# A nanobody interface on a DUF4258 domain protein

The target is a DUF4258 domain-containing protein from Planctomycetia, possibly represented here by a single domain. Its binding site spans several strands and the loops and helices beside them. Structures and outcomes alike come from computation, with no assay behind them.

Target sequence: MRHRFLWDDEPDIGNVDHIAEHGLTTDDVESAFEDIQKHTTSRSSGRPAIWGVTDDGRMIFVAYEVIDKDENLIYVHTAFEKESD

Starting nanobody (VHH): QVKLEESGGGLVQAGGSLRLSCAASERISDNYLMAWFRQAPGAEREFVAVIIMRGSATYYADSVKGRFTISRDNAKVTVYLQMNNLKREDTAVYFCAVIRLGSGVGDVSNVTYWGQGTQVTVSS

Structure prediction before any mutation:
Amino acid sequence: MRHRFLWDDEPDIGNVDHIAEHGLTTDDVESAFEDIQKHTTSRSSGRPAIWGVTDDGRMIFVAYEVIDKDENLIYVHTAFEKESD
Amino acid sequence: QVKLEESGGGLVQAGGSLRLSCAASERISDNYLMAWFRQAPGAEREFVAVIIMRGSATYYADSVKGRFTISRDNAKVTVYLQMNNLKREDTAVYFCAVIRLGSGVGDVSNVTYWGQGTQVTVSS
Repeated sequence: MRHRFLWDDEPDIGNVDHIAEHGLTTDDVESAFEDIQKHTTSRSSGRPAIWGVTDDGRMIFVAYEVIDKDENLIYVHTAFEKESD
Repeated sequence: QVKLEESGGGLVQAGGSLRLSCAASERISDNYLMAWFRQAPGAEREFVAVIIMRGSATYYADSVKGRFTISRDNAKVTVYLQMNNLKREDTAVYFCAVIRLGSGVGDVSNVTYWGQGTQVTVSS
């Protein structure tokens, strides 16, 4: 089942602005969910998380929470690109 | 322990409006979800609407989408449900709920605190 996303574009407090502070768009995050490399958990919060690849080839970490399991609806808390080595 | 008190229920004609309130005994943390559920006679409680307390994101059951609006006050001690264009199938006891982070609204067992409920009856 494809993921559904609850995006909040309220300035400053919404998750759209929050991921934008990390240089990511909603399209980046949604595309990474179509190319998941690993399911994991966030160390700081225990939230479910993924490592996924965006359409333009960036590896990103996305921590989210489940809003409605039956609808596969999630709220993205944070997302950021993998550190370069 | 958080206590939730619903108010604003009553009898209304089809097509009418009601506004429900849910007052919490203390400020609700940004890490919770606040939701409304309802239960018609002989049915299980069903999800109606949820608001994410960290921001302003909301989500609705398909049966109420476009007619109901969930909101909260700035102090995060009261959550509201504005119900417009009410239909007979909206008749139910409406419950306010606090859902812990990461649990989702898909199963009533995820609810941490329930209110006592307020009756909404839509006639004709």

Numbering runs sequentially along each chain, without an antibody scheme. At the start, the binder's CDR2 meets target L6, D8, I67, D68, L73 and Y75, CDR1 rests on I67, and CDR3 touches R47 and pairs with the backbone of V66 and I67. Each candidate carries swaps in the binder and is compared with the reference, the best design so far.

## CDR3 and the target's strands

The first candidate combines L101F, G106T and T112D. L101 lies against target R47, while G106 and T112 have no stable partner. The swaps boost predicted affinity, and this becomes the reference. F101 only grazes the target and D112 stays free, but T106 rests on target D68. That added contact may explain the gain, though no swap is isolated.

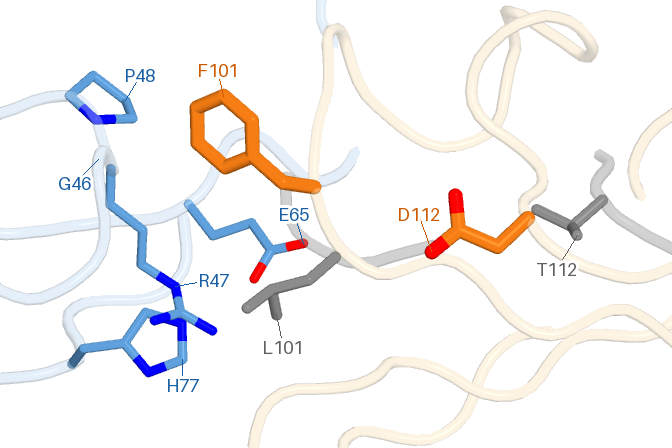
L101F and T112D with target G46, R47, P48, E65 and H77; old side chains are gray, new ones orange and target residues blue. Only one of the repeated predictions is pictured each time, with dashes for its possible hydrogen bonds; the text counts only contacts that most of the models share.

Next come F101L and G104S, where F101 brushes target G46, R47, P48 and E65, and G104 brushes V66 and I67. This variant is predicted to be about as effective a binder, so the reference stands. L101 meets target E65 and S104 hydrogen-bonds to the K69 backbone. Losses elsewhere, including binder N31's bond to target R47, may offset these gains.

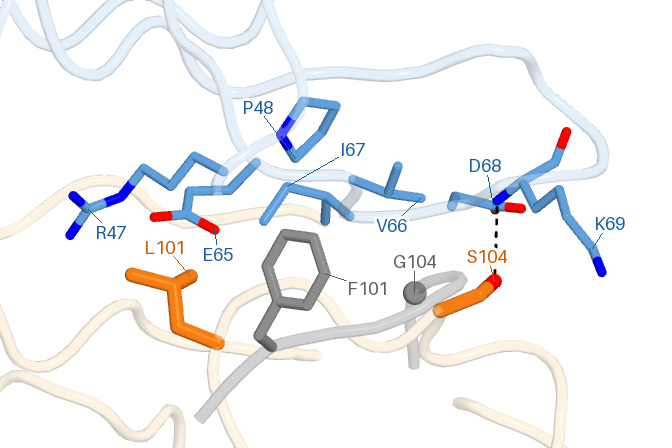
G104S and F101L with target R47, P48 and E65 through K69.

## CDR1, CDR2 and the face around target Y75

L33Q and I52Y replace aliphatic residues lying on target E65 and Y75, respectively. The modelled strength of binding shrinks sharply, and no reliable pose emerges. Tyrosine may be too bulky here, but glutamine could share the blame.

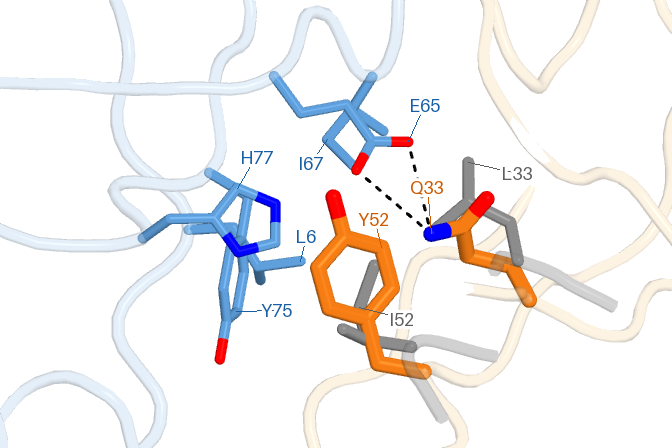
I52Y and L33Q with target L6, E65, I67, Y75 and H77.

R54I removes an arginine that skims target I13 and Y75. The swap spares predicted affinity and is not kept. Isoleucine makes similarly faint contact, now also with target H77, and binder N31 loses its bond to R47. The arginine appears dispensable.

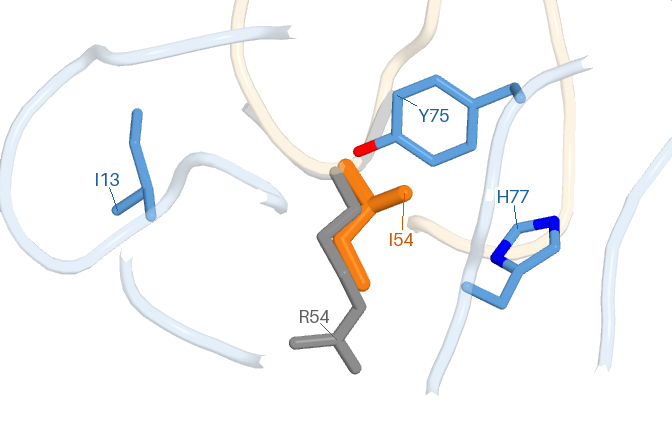
R54I with target I13, Y75 and H77.

R54E joins S103K and G104D. R54 again lies lightly on target I13 and Y75, S103 on V66 and K69, and G104 on V66 and I67. The candidate is an equally effective binder in the model, leaving the reference unchanged. E54 hydrogen-bonds to target H77 and D104 to the K69 backbone, while K103 makes little contact. Binder N31, L33 and A57 each lose an interaction, so gains and losses may cancel.

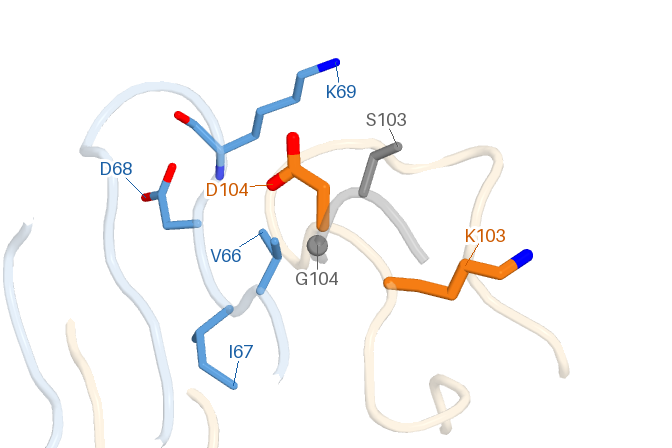
G104D and S103K with target V66, I67, D68 and K69.

G55F and V105P alter a glycine grazing target D8 and I13 and a valine that both covers I67 and bonds to its backbone. Computed binding weakens greatly, with no dependable pose. Proline lacks the amide hydrogen used in strand pairing, and phenylalanine could crowd the target's loop; either might suffice.

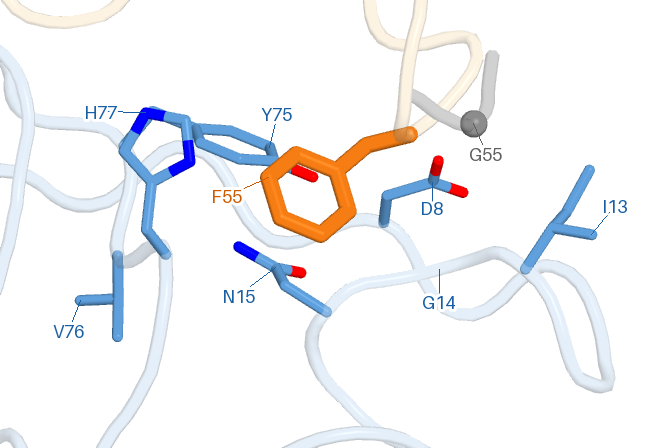
G55F, superposed on the reference pose, with target D8, I13, G14, N15 and Y75 through H77.

Another candidate carries I52R, Y59F and S103V. I52 sits on target Y75, Y59 covers I67, D68 and L73 and hydrogen-bonds to D68, and S103 skims V66 and K69. The swaps severely compromise predicted affinity, and the complex cannot be placed with confidence. A long, charged arginine in a hydrophobic contact is a plausible but unisolated cause.

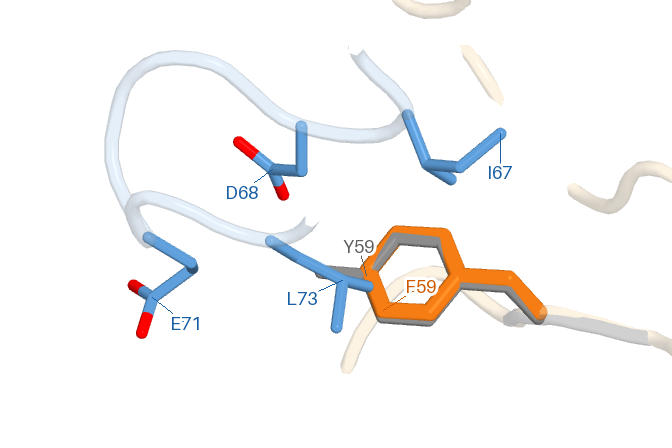
Y59F, superposed on the reference pose, with target I67, D68, E71 and L73.

## The contacts at target D8 and E65

I28L changes a residue with no lasting target contact, while A57S changes one that nestles against target L6, D8 and Y75 and bonds to D8 through its backbone. This variant is a weaker binder by prediction. L28 remains free, and S57 bonds to D8 through its side chain instead. A hydroxyl may suit this partly hydrophobic spot less well than a bare methyl.

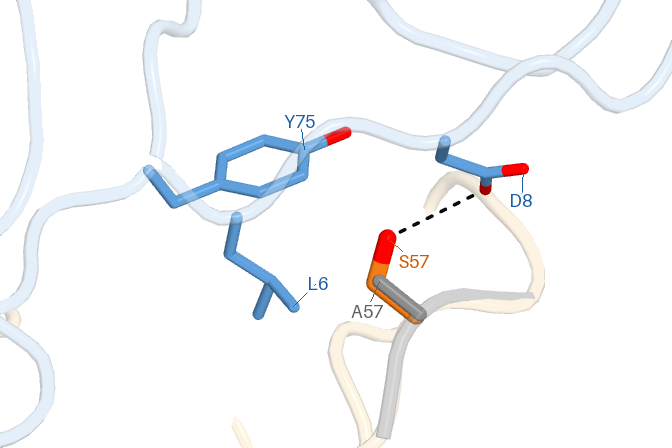
A57S with target L6, D8 and Y75.

L33D, S56N and Y59F affect L33's contact with target E65, S56's hydrogen bonds to D8, and Y59's hold on I67, D68 and L73. The modelled strength of binding persists, and the reference stays. D33 sits near the like-charged E65, while N56 keeps the backbone bond to D8 and reaches target E10 and I13. F59 loses D68 but still covers I67 and L73, suggesting that the hydroxyl is expendable, at least in this combination.

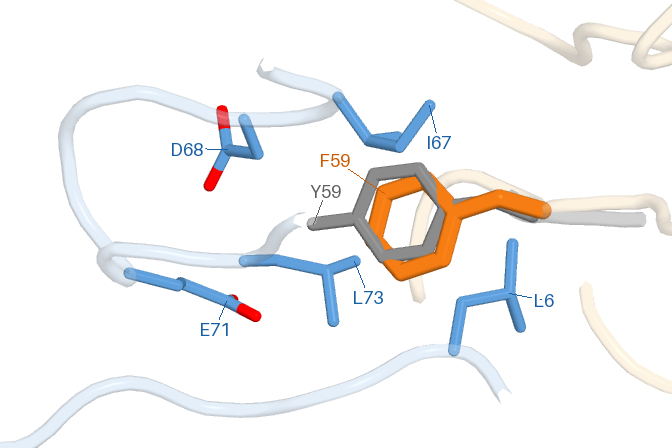
Y59F with target L6, I67, D68, E71 and L73.

A57D and R100Q replace the alanine against target L6, D8 and Y75 and an arginine grazing R47 and E65. Together they cut predicted affinity steeply, leaving no credible pose. Aspartate would press a negative charge against target D8, although losing R100 may also matter.

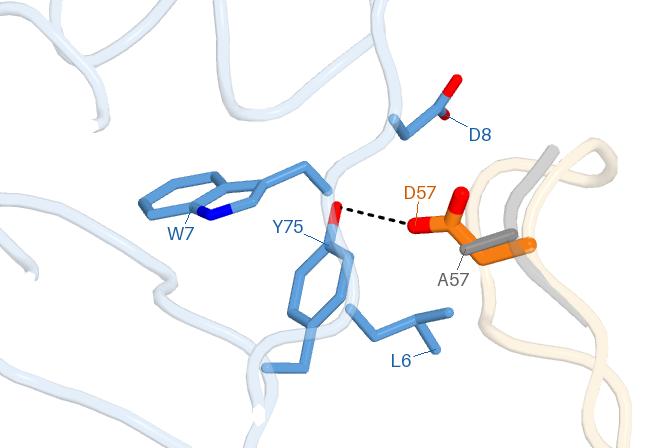
A57D with target L6, W7, D8 and Y75.

L33H, A57R and Y59L change the residues on target E65, on L6, D8 and Y75, and on I67, D68 and L73, respectively. The candidate is computed to be a far weaker binder, without a trustworthy pose. Arginine could complement D8 in charge yet is probably too large for alanine's place; the other swaps may contribute.

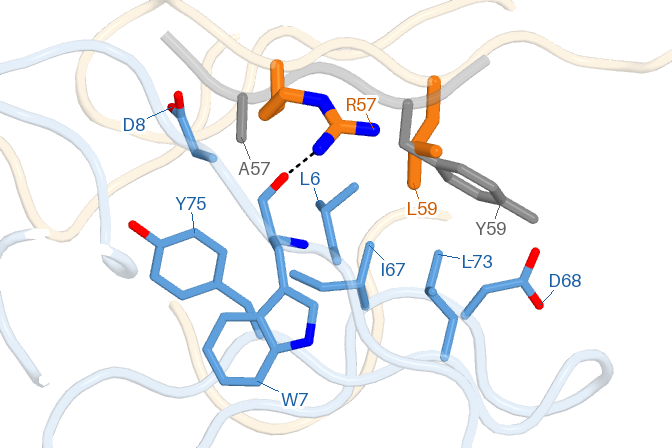
Y59L and A57R with target L6, W7, D8, I67, D68, L73 and Y75.

A57S now appears alone, at the same contact with target L6, D8 and Y75. The predicted strength of binding shrinks. Serine bonds to D8 through both backbone and side chain, so an extra hydrogen bond does not ensure a gain. The site seems to prefer a small nonpolar group.

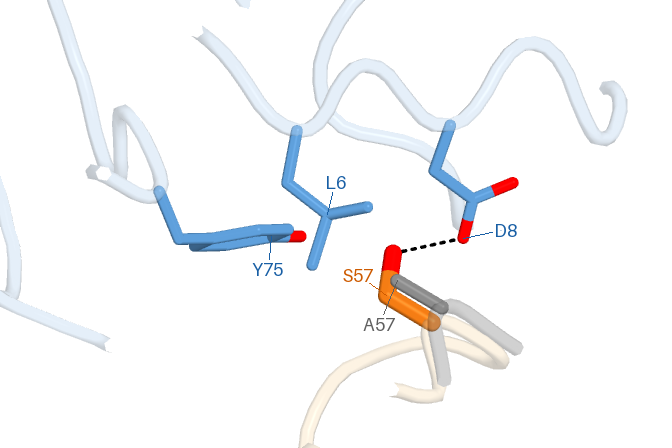
A57S on its own with target L6, D8 and Y75.

L33K and G102V replace the leucine on target E65 and a glycine brushing V66. The pair badly compromises modelled affinity, and no convincing pose results. Any attraction between lysine and E65 fails to rescue it. Branched valine may hinder CDR3's approach to the strand, but the effects cannot be separated.

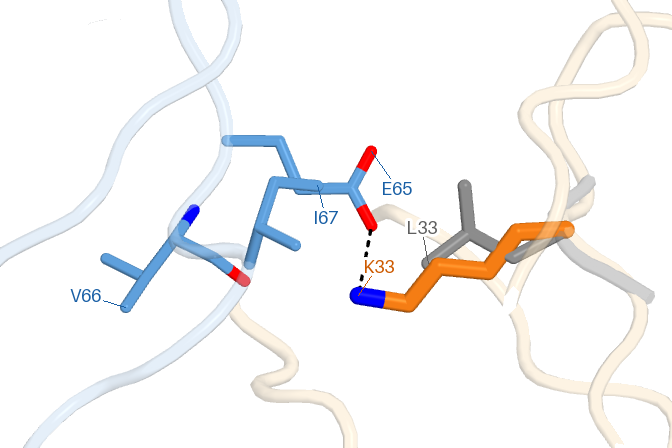
L33K with target E65, V66 and I67.

## The loops flanking the target's strands

G104D alone replaces the glycine that skims target V66 and I67. The variant is a stronger binder in the prediction and becomes the reference. D104 rests on target K69 and hydrogen-bonds to its backbone, while binder F101 settles on G46. These contacts apparently outweigh the like charge of nearby target D68, and the earlier companion swaps, R54E and S103K, may have masked the benefit.

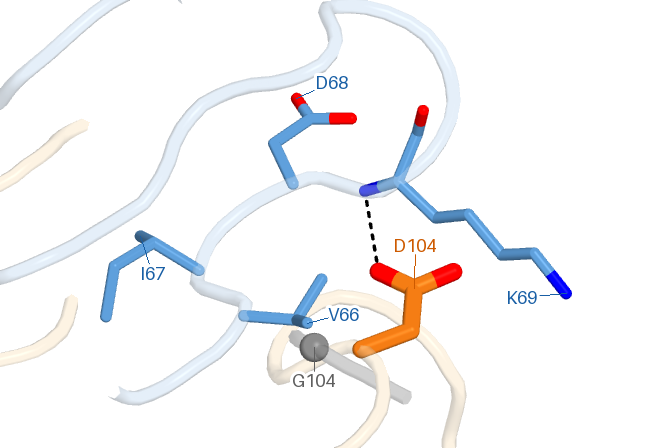
G104D with target V66, I67, D68 and K69.

L33H changes a leucine now only lightly touching target E65 and I67. Computed binding weakens. Histidine lies against E65 and hydrogen-bonds to it, so the contacts do not explain the decline.

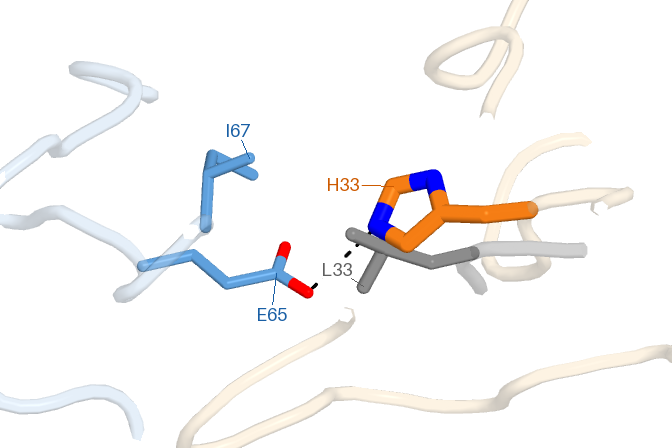
L33H with target E65 and I67.

G55D puts a side chain on the glycine that grazes target D8 and I13. This single swap drastically compromises predicted affinity, leaving no reliable pose. Repulsion from D8 is possible, but crowding or a need for glycine's backbone flexibility would also fit the earlier G55F result.

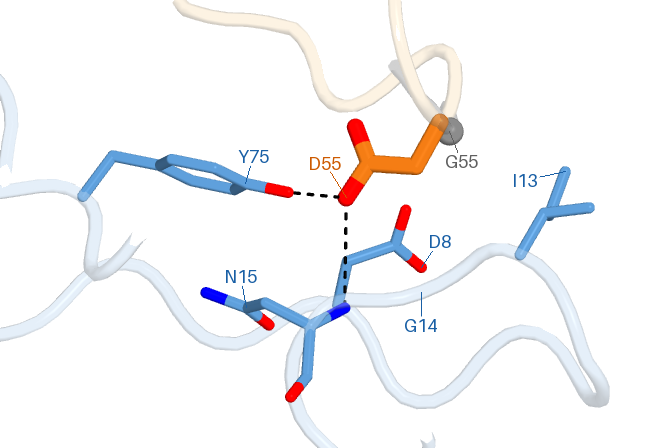
G55D with target D8, I13, G14, N15 and Y75.

F101L and S103Y alter the phenylalanine on target G46 and R47 and a serine brushing V66. The candidate is predicted to be a stronger binder and becomes the reference. L101 keeps the same partners, while Y103 lies on target P48 and hydrogen-bonds to the G46 backbone. Binder T106 also gains a backbone bond to I67. Tyrosine's reach is the likelier cause, though it is not tested alone.

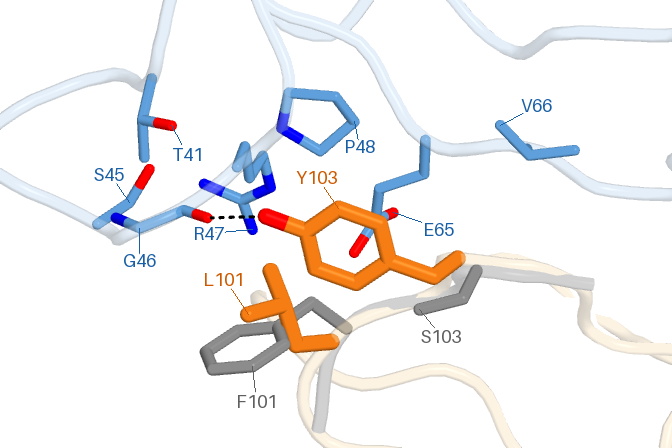
F101L and S103Y with target T41, S45 through P48, E65 and V66.

## What the target asks of a binder

The best design carries S103Y, G104D, G106T and T112D, with leucine restored at 101. It is predicted to bind far better than the start, through a confidently modelled interface.

Final sequence: QVKLEESGGGLVQAGGSLRLSCAASERISDNYLMAWFRQAPGAEREFVAVIIMRGSATYYADSVKGRFTISRDNAKVTVYLQMNNLKREDTAVYFCAVIRLGYDVTDVSNVDYWGQGTQVTVSS

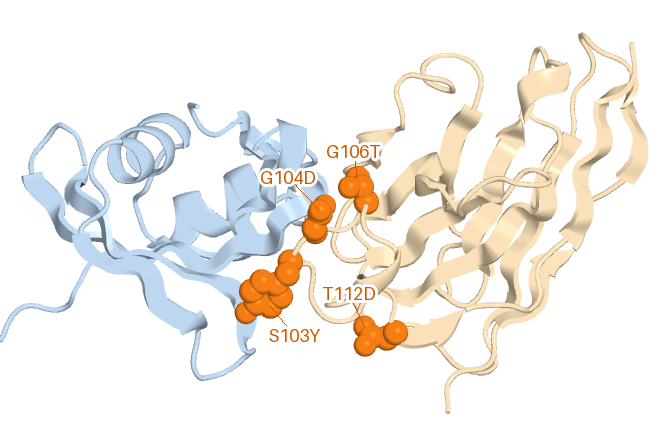
The final complex, with the target pale blue, the binder pale orange and side chains that differ from the start as orange spheres.

The predictions favor a close-fitting CDR2. Binder G55 is best left as glycine, position 56 supplies a backbone bond to target D8, and alanine at 57 fits against L6 and Y75. Aliphatic I52 covers Y75 and an aromatic ring at 59 covers I67 and L73, though neither is varied alone. Position 54 is more forgiving.

In CDR3, they favor backbone pairing of G102, V105 and T106 with target V66 and I67. Around it, leucine at 101 meets G46 and R47, tyrosine at 103 reaches G46 and P48, aspartate at 104 engages K69, and threonine at 106 rests on D68.

They disfavor aspartate at binder 55, serine at 57 and histidine at 33. With less certainty, because the swaps come in combinations, they also argue against bulk at 52 and 55, charge at 57, glutamine or lysine at 33, valine at 102 and proline at 105.